# Mutating a minibinder against a ComF family protein

The target is a ComF family protein from *Corynebacterium poyangense*, or possibly one domain of it.

Target sequence: MELFVPRWCAGCRQPGSVLCADCQEQLRRIPQRITPRVDPHCPVFSLSPWNGPHREIVLDMKERANRAIRPYAGAVIGSAISYLQARGELPHRLTLVPAPTLPKNARRRGGDHITDICRFSGFPTKVALRHSGVQDSVGLSASQRRTNLSGGIRVYPCLAEISTEVVLVDDVVTTGATLAASTEVLVSGGVRVRAALTLAFA

Starting binder, 80 residues: STIEVLIFLVEHLLGQLWKSKKNKKLVKEGIKELKKKEKEYKTPEELLKDVIKIFGGSDAKKEFELFVEHFKRKIKAFEK

In silico complex, binder last:
């Protein structure tokens, strides 16, 4: 039955699997259009309120650096994109851009989970955004620091390689500030952002 | 395993796309067949052949074609 080294379901924490059948069923949600408080100037789609297995797999990836769940989360994101394509909401050709991750996140221990989700989705992915963080705010005035911290997202040179419309991907959207800042810098760089997609909304 | 994630994808995406009673039953029964053979699949391409055999007769042709294209993309994602 159980292996000597048990695996714990990322959704419900029951032993015996990386993702149990019940949580797999609960993850089967279609994307829904939401309206964040901060307008990112593109449609935002999300799969779930911040609860249940969608919340739990996000937390497991962030807090436990769970790499085994990332291929499943990638399948969920890729399925959402395919669903939206089938409904005419997204084009056939598109590129995923992961939202930037703060430097202090668990990313240093387990890698960037948003990038992994995008890559495991099977869609072309370009890591075009970075968080300019604390390092980039050094030497700025107090006014510049406040502005920089609220929107401190910059582009990598690989942005120039994007020739399709972009879907911006993140694990959770709250106010929408990160999505809005990300969209702004991408559009300023000459890229069309068709939509944003998140696993959850809070 | 890779095969486990791909079987999850089959159930997850086809379950979202296919709403008719006939197609829901096909998903349920087809997944049972795939799970019986789960340990026998040596490559994702072997799994894809069975997926096409089991689900390819569906009357939702355009959605199945999109699914197959997506499945192929997912296979490539694991090869990295």
């Amino acid at each position: 039955m159980e292996l000597f080294v048990p695996r714990w379901c990322a959704g419900c924490r029951q032993p015996g699997s990386v993702l149990c059948a019940d949580c797999q069923e609960q993850l089967r949600r279609i994307p829904q259009r939401i309206t964040p408080r901060v307008d990112p100037h593109c449609p935002v789609f999300s799969l779930s309120p911040w609860n249940g297995p969608h919340r739990e797999i996000v937390l497991d990836m962030k807090e436990r650096a769970n790499r085994a769940i990332r291929p499943y989360a990638g399948a969920v994101i890729g399925s959402a994109i395919s669903y939206l394509q089938a409904r005419g909401e997204l084009p056939h050709r598109l590129t995923l851009v992961p939202a930037p991750t703060l430097p202090k996140n668990a990313r240093r221990r387990g890698g960037d989970h948003i990038t992994d989700i995008c890559r495991f989705s099977g869609f072309p992915t370009k890591v075009a955004l970075r968080h300019s963080g604390v390092q980039d705010s050094v030497g700025l005035s107090a006014s510049q620091r406040r502005t920089n911290l609220s929107g401190g997202i910059r582009v990598y040179p690989c942005l120039a390689e994007i020739s399709t419309e972009v879907v911006l991907v993140d694990d959770v959207v709250t106010t929408g500030a990160t999505l809005a800042a990300s969209t702004e810098v991408l559009v300023s760089g000459g890229v069309r952002v068709r939509a944003a997609l998140t696993l959850a909304f809070a | 395993s890779t095969i486990e994630v791909l079987i999850f994808l089959v159930e997850h995406l086809l379950g979202q796309l296919w709403k008719s009673k006939k197609n829901k039953k096909l998903v349920k029964e087809g997944i049972k067949e795939l799970k019986k053979k789960e340990k026998e699949y040596k490559t994702p391409e072997e799994l894809l052949k069975d997926v096409i055999k089991i689900f390819g007769g569906s009357d939702a042709k355009k959605e199945f074609e999109l699914f197959v294209e997506h499945f192929k993309r997912k296979i490539k994602a694991f090869e990295k």

The site is largely helical. It includes the target's stretch from Pro71 to Ala86, with further residues around Arg28 and Phe120. The binder meets it with helices 1 and 4.

All structures and effects described here come from computation, not experiment. Each mutant is built from and compared with the baseline, the best design so far.

## 1. F8R and L13R

In binder helix 1, Phe8 packs against the target's Gln24, Tyr72, Ala75 and Val76, and Leu13 against its Ser79 and Ser82. Would the F8R/L13R mutant be predicted to bind better or worse than the baseline?

Far worse. No reliable pose emerges. Burying charges where hydrophobic side chains sat is probably costly, though neither mutation is isolated here.

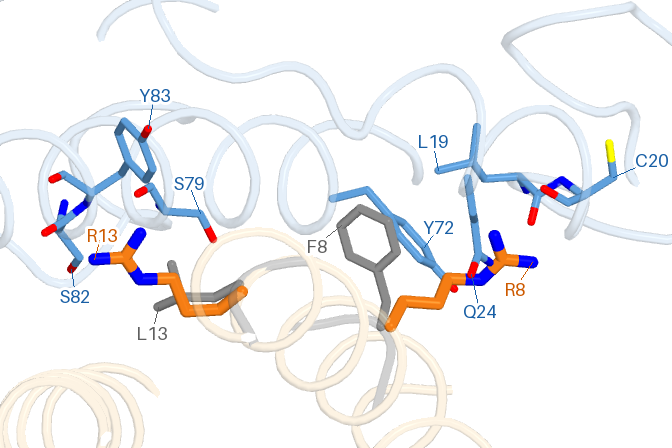
F8R and L13R laid onto the baseline pose, with old side chains gray, new ones orange, and target residues including Gln24, Tyr72, Ser79 and Ser82 blue. Dashes in these pictures mark polar contacts in a single prediction; the text follows the consensus of the predictions, so the two can differ.

## 2. Q16T and R73A

The binder's Gln16, in helix 1, touches target Arg28 and Ile30 and hydrogen-bonds to the target backbone at Arg29. Its Arg73, in helix 4, rests on target Gly122 and Phe123. Do Q16T and R73A improve or spoil predicted binding?

They spoil it badly. Thr16 touches target Tyr83 instead, Ala73 only grazes Gly122, and helix 4 loses contact with target Ala86, His92 and, through binder Ala77, Phe120. Both replacements may be too short to reach their old partners.

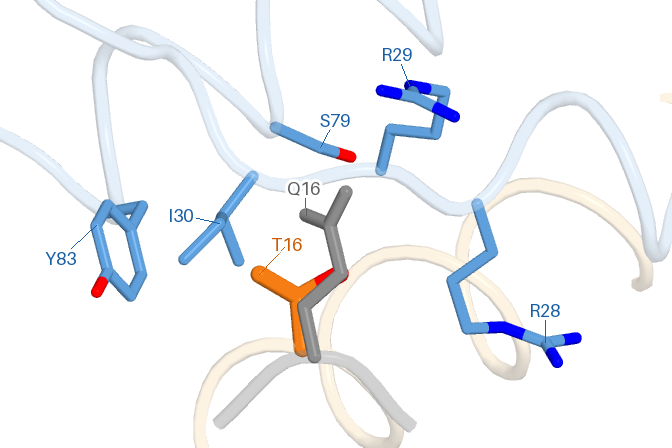
Q16T with target Arg28, Arg29, Ile30, Ser79 and Tyr83.

## 3. H12Y and G15Y

In binder helix 1, His12 lies against target Leu27, Arg28 and Val76, while Gly15 just brushes Arg28. Does modelled binding survive H12Y and G15Y intact?

No, it weakens greatly. The binder cannot be placed with confidence. One or both tyrosines may be too bulky where the helix runs close to the target.

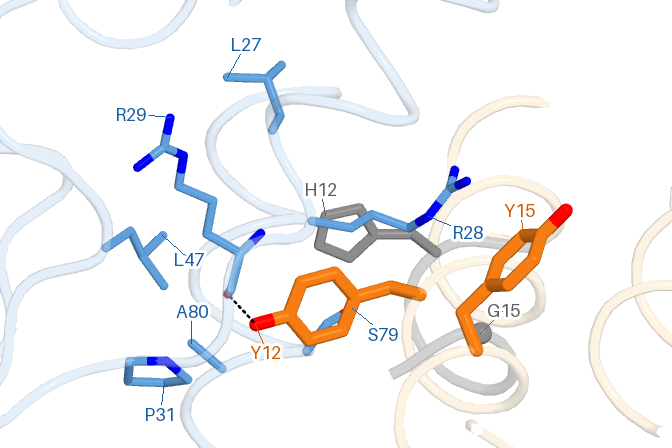
H12Y and G15Y with target residues including Leu27, Arg28, Arg29 and Ser79.

## 4. V5M

Val5, early in binder helix 1, sits on target Pro71 and Tyr72. Is V5M bad news for predicted binding?

Yes, very bad news. Methionine keeps the same partners, but binder Lys74 loses target Pro71 and Ala75, and binder Arg73 loses target Phe123. Binder Glu11 also approaches the like-charged target Glu25. The longer side chain plausibly shifts the whole binder.

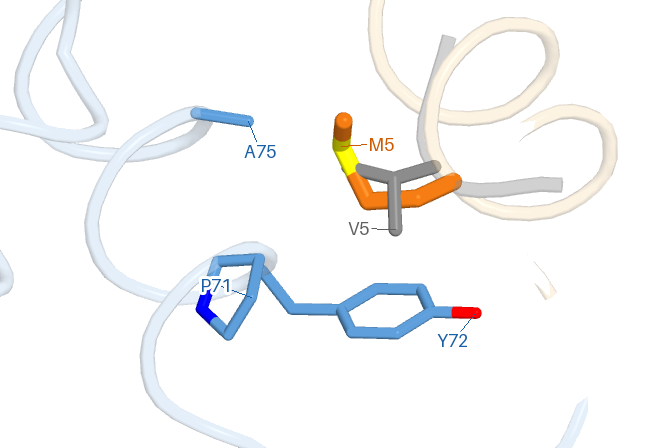
V5M with target Pro71, Tyr72 and Ala75.

## 5. L13K and L66Y

Binder Leu13 covers target Ser79 and Ser82, and Leu66, in binder helix 4, meets target Ala86. Would one expect the L13K/L66Y mutant to bind less well than the baseline?

Yes, much weaker binding is expected. There is no trustworthy pose. Both mutants with a charge at position 13 fare this way, suggesting a preference for a nonpolar residue, but each carries another mutation that could be responsible.

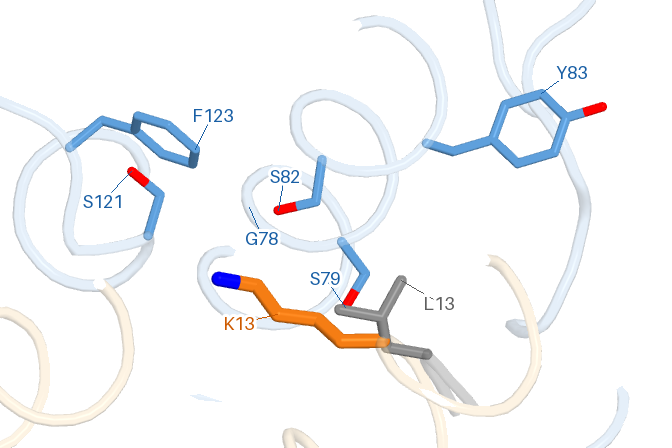
L13K with target residues including Gly78, Ser79, Ser82 and Tyr83.

## 6. H12L and E63F

Binder His12 contacts target Leu27, Arg28 and Val76, whereas Glu63, in binder helix 4, hardly reaches target Arg87. True or false: H12L and E63F weaken predicted binding?

True. Leu12 keeps Arg28 and Val76 but trades Leu27 for target Ala75 and Ser79, and Phe63 finds no steady partner. Some contacts form elsewhere, while packing on target Gly78, Ser82 and Ala86 is lost. Histidine's flat, polar ring may seat the helix better, although E63F could share the blame.

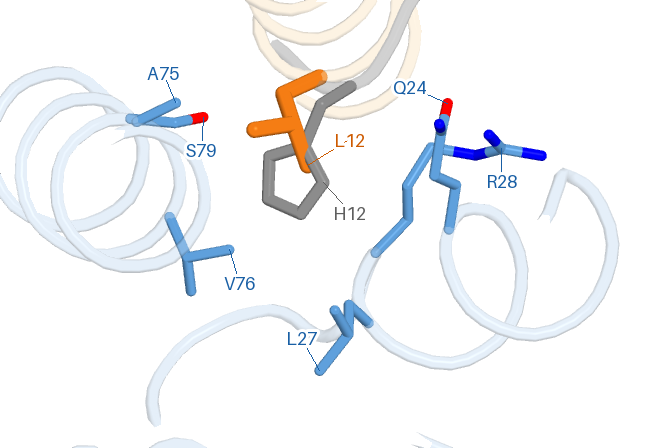
H12L with target residues including Leu27, Arg28, Ala75, Val76 and Ser79.

## 7. L66I and K74M

In binder helix 4, Leu66 touches target Ala86. Lys74, on the same helix, hydrogen-bonds to the target backbone at Pro71 and Phe120 and leans on target Ala75 and Phe120. Would the L66I/K74M mutant be predicted to bind better or worse?

Better, and both mutations enter the baseline. Ile66 still meets Ala86, while Met74 retains only Ala75, so the contacts do not explain the gain. Methionine may avoid the cost of partly burying a charge, but neither mutation is tested alone.

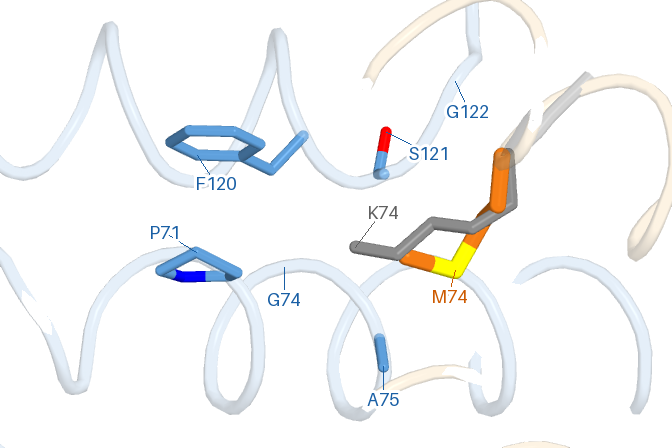
K74M with target residues including Pro71, Ala75 and Phe120.

## 8. H70N

His70, in binder helix 4, lies over target Gly78. Does H70N tend to improve or spoil computed binding?

It seems to do neither, so His70 stays. Asn70 hydrogen-bonds to target Ser82 and the Gly78 backbone, and binder Ile66 also reaches Ser82. These contacts may compensate for losing the ring.

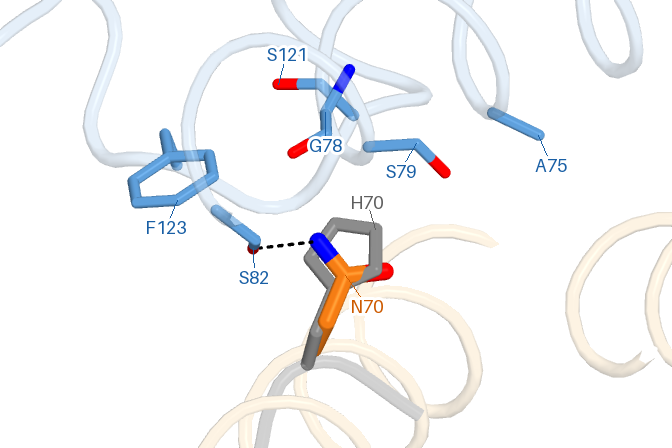
H70N with target residues including Gly78, Ser82 and Phe123.

## 9. R73E

Binder Arg73 stretches across the target loop residues Gly122 and Phe123. Does predicted binding survive R73E intact?

No, it weakens. Glu73 keeps Gly122 but loses Phe123, although binder Met74 gains target Phe120 and Ser121. Alanine also lost Phe123 earlier, so reach may matter here, and the reversed charge could contribute.

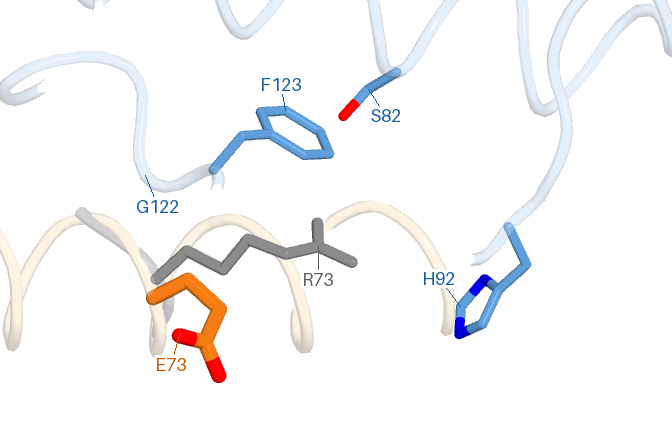
R73E with target Ser82, His92, Gly122 and Phe123.

## 10. F8N

Binder Phe8 nestles among target Gln24, Tyr72, Ala75 and Val76. Is F8N bad news for modelled binding?

Yes, the predicted loss is large. No dependable pose is found. This single mutation isolates position 8 and, consistent with the earlier arginine mutant, suggests that the patch needs a large hydrophobic partner.

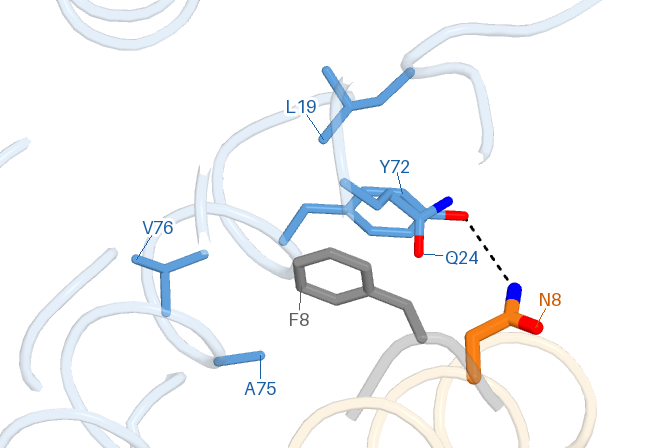
F8N with target Leu19, Gln24, Tyr72, Ala75 and Val76.

## 11. Q16L

In the baseline, binder Gln16 touches target Ile30 and hydrogen-bonds to the backbone of target Arg29. Would one anticipate weaker binding from the Q16L mutant?

No, better binding is predicted, and Q16L joins the baseline. Leu16 packs against target Arg28, Arg29, Ile30 and Ser79. Binder His12 gains target Val76, and binder Glu11 swaps its salt bridge with Arg28 for a backbone hydrogen bond. Broader nonpolar packing probably outweighs glutamine's lost hydrogen bond.

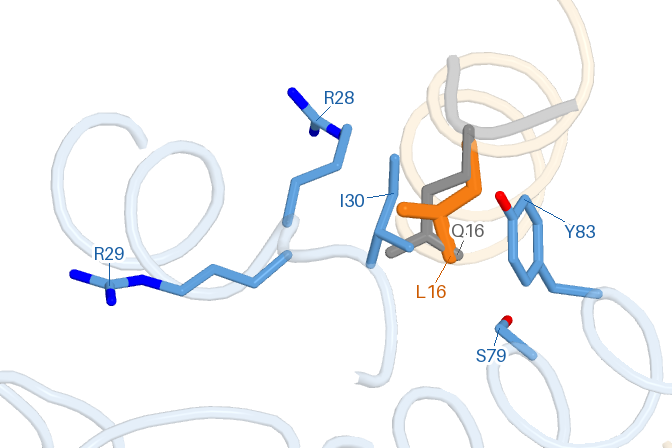
Q16L with target Arg28, Arg29, Ile30, Ser79 and Tyr83.

## 12. L16I

Binder Leu16 now sits among target Arg28, Arg29, Ile30 and Ser79. True or false: L16I makes a weaker binder in the prediction?

False. Predicted binding barely shifts, and leucine stays. Ile16 exchanges Arg29 for target Tyr83, and the salt bridge from binder Glu11 returns. The patch appears to accept either shape of a hydrophobic side chain this size.

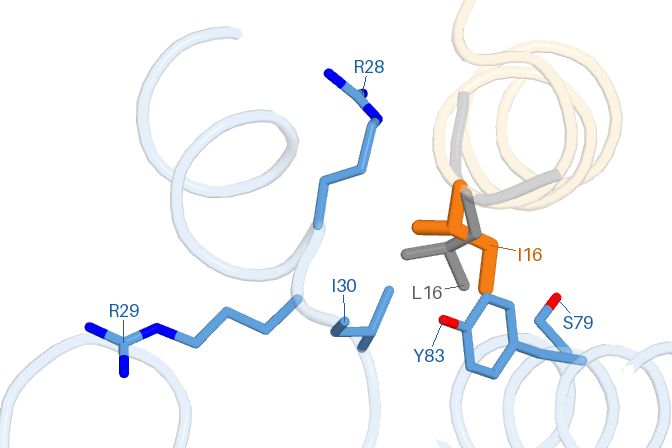
L16I with target Arg28, Arg29, Ile30, Ser79 and Tyr83.

## 13. L16T

Binder Leu16 spans target Ser79 and the target loop from Arg28 to Ile30. Would the L16T mutant be expected to bind better or worse than the baseline?

Worse. Thr16 touches only target Tyr83. Binder Glu11 regains its salt bridge, but binder Glu69 and His70 lose their hydrogen bonds to target His92 and Ser82. Isoleucine branches similarly and is tolerated, so threonine's smaller size and polarity are the likelier causes.

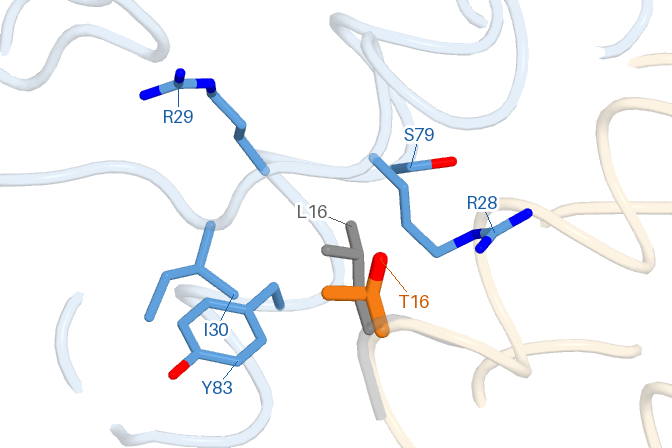
L16T with target Arg28, Arg29, Ile30, Ser79 and Tyr83.

## 14. E11L

Glu11, in binder helix 1, makes a backbone hydrogen bond to target Arg28. Does E11L improve or spoil predicted binding?

It spoils it severely. The backbone bond persists, so the local contact does not explain the loss. Helix 1 gains some contacts, but its Leu13 and Leu17 lose target Ser82 and Tyr83, respectively. Leucine may be ill suited to the polar surroundings of position 11.

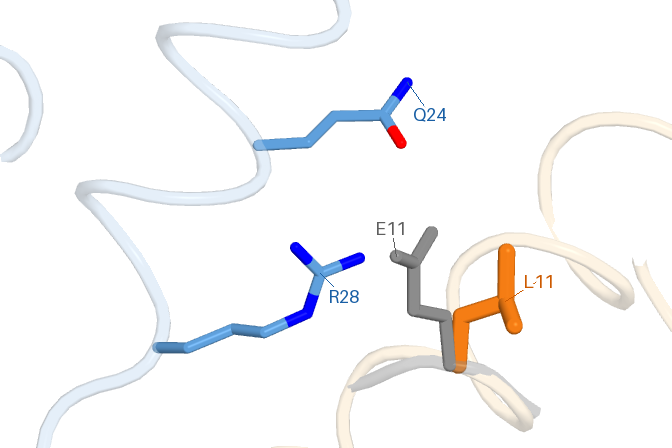
E11L with target Gln24 and Arg28.

## 15. E11R and F78L

Binder Glu11 has its backbone bond to target Arg28, and Phe78, in binder helix 4, rests on target Pro71 and Phe120. Does computed binding survive E11R and F78L intact?

Yes, it is about the same, and neither mutation is kept. Arg11 hydrogen-bonds to target Gln24 and forms a salt bridge with target Glu25. Leu78 keeps only Phe120, and binder Glu69 loses target His92. Position 11 may accept either charge, though a gain from one mutation could mask a loss from the other.

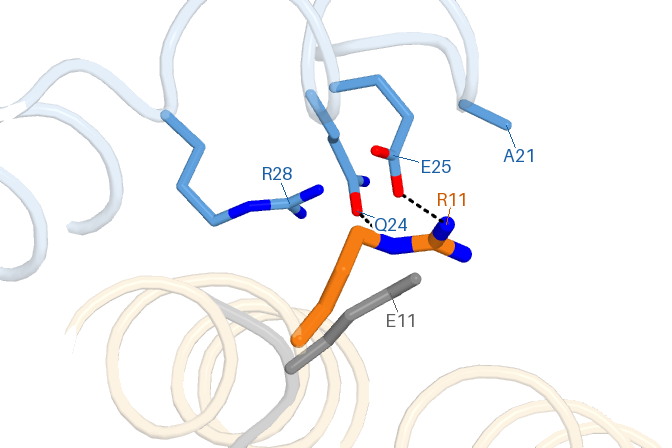
E11R with target Ala21, Gln24, Glu25 and Arg28.

## What this target wants from a binder

The best design carries Q16L, L66I and K74M and is predicted to bind far better than the starting one.

Final sequence: STIEVLIFLVEHLLGLLWKSKKNKKLVKEGIKELKKKEKEYKTPEELLKDVIKIFGGSDAKKEFEIFVEHFKRMIKAFEK

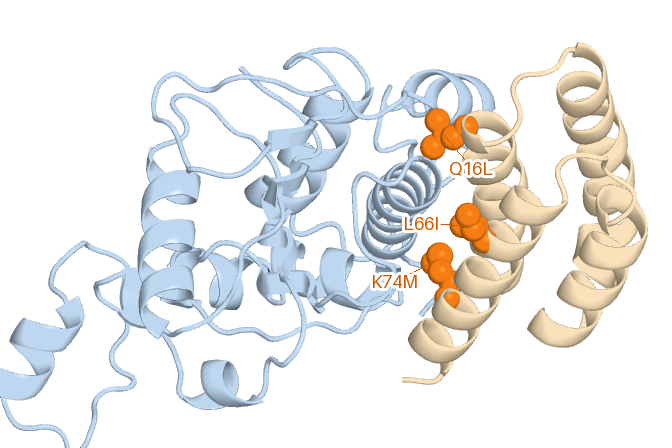
The final complex, with the target pale blue, the binder pale orange, and the Q16L, L66I and K74M side chains as orange spheres.

On binder helix 1, the predictions favor a closely fitted, mostly hydrophobic face. That means compact valine at position 5 against target Pro71 and Tyr72, phenylalanine at 8 against target Tyr72, Ala75 and Val76, and leucine or isoleucine at 16 beside target Ile30. Position 11 seems to prefer a charged side chain. Keeping His12 and Leu13 is also favored, though only on evidence from paired mutations.

On binder helix 4, they favor Ile66 together with Met74, and a long side chain such as arginine at 73 to reach target Phe123. Position 70 accepts histidine or asparagine.

The predictions argue against polar or charged replacements at binder position 8, methionine at 5, leucine at 11, threonine at 16 and glutamate at 73. With less certainty, they also discourage a positive charge at 13 and bulky rings at 12 and 15.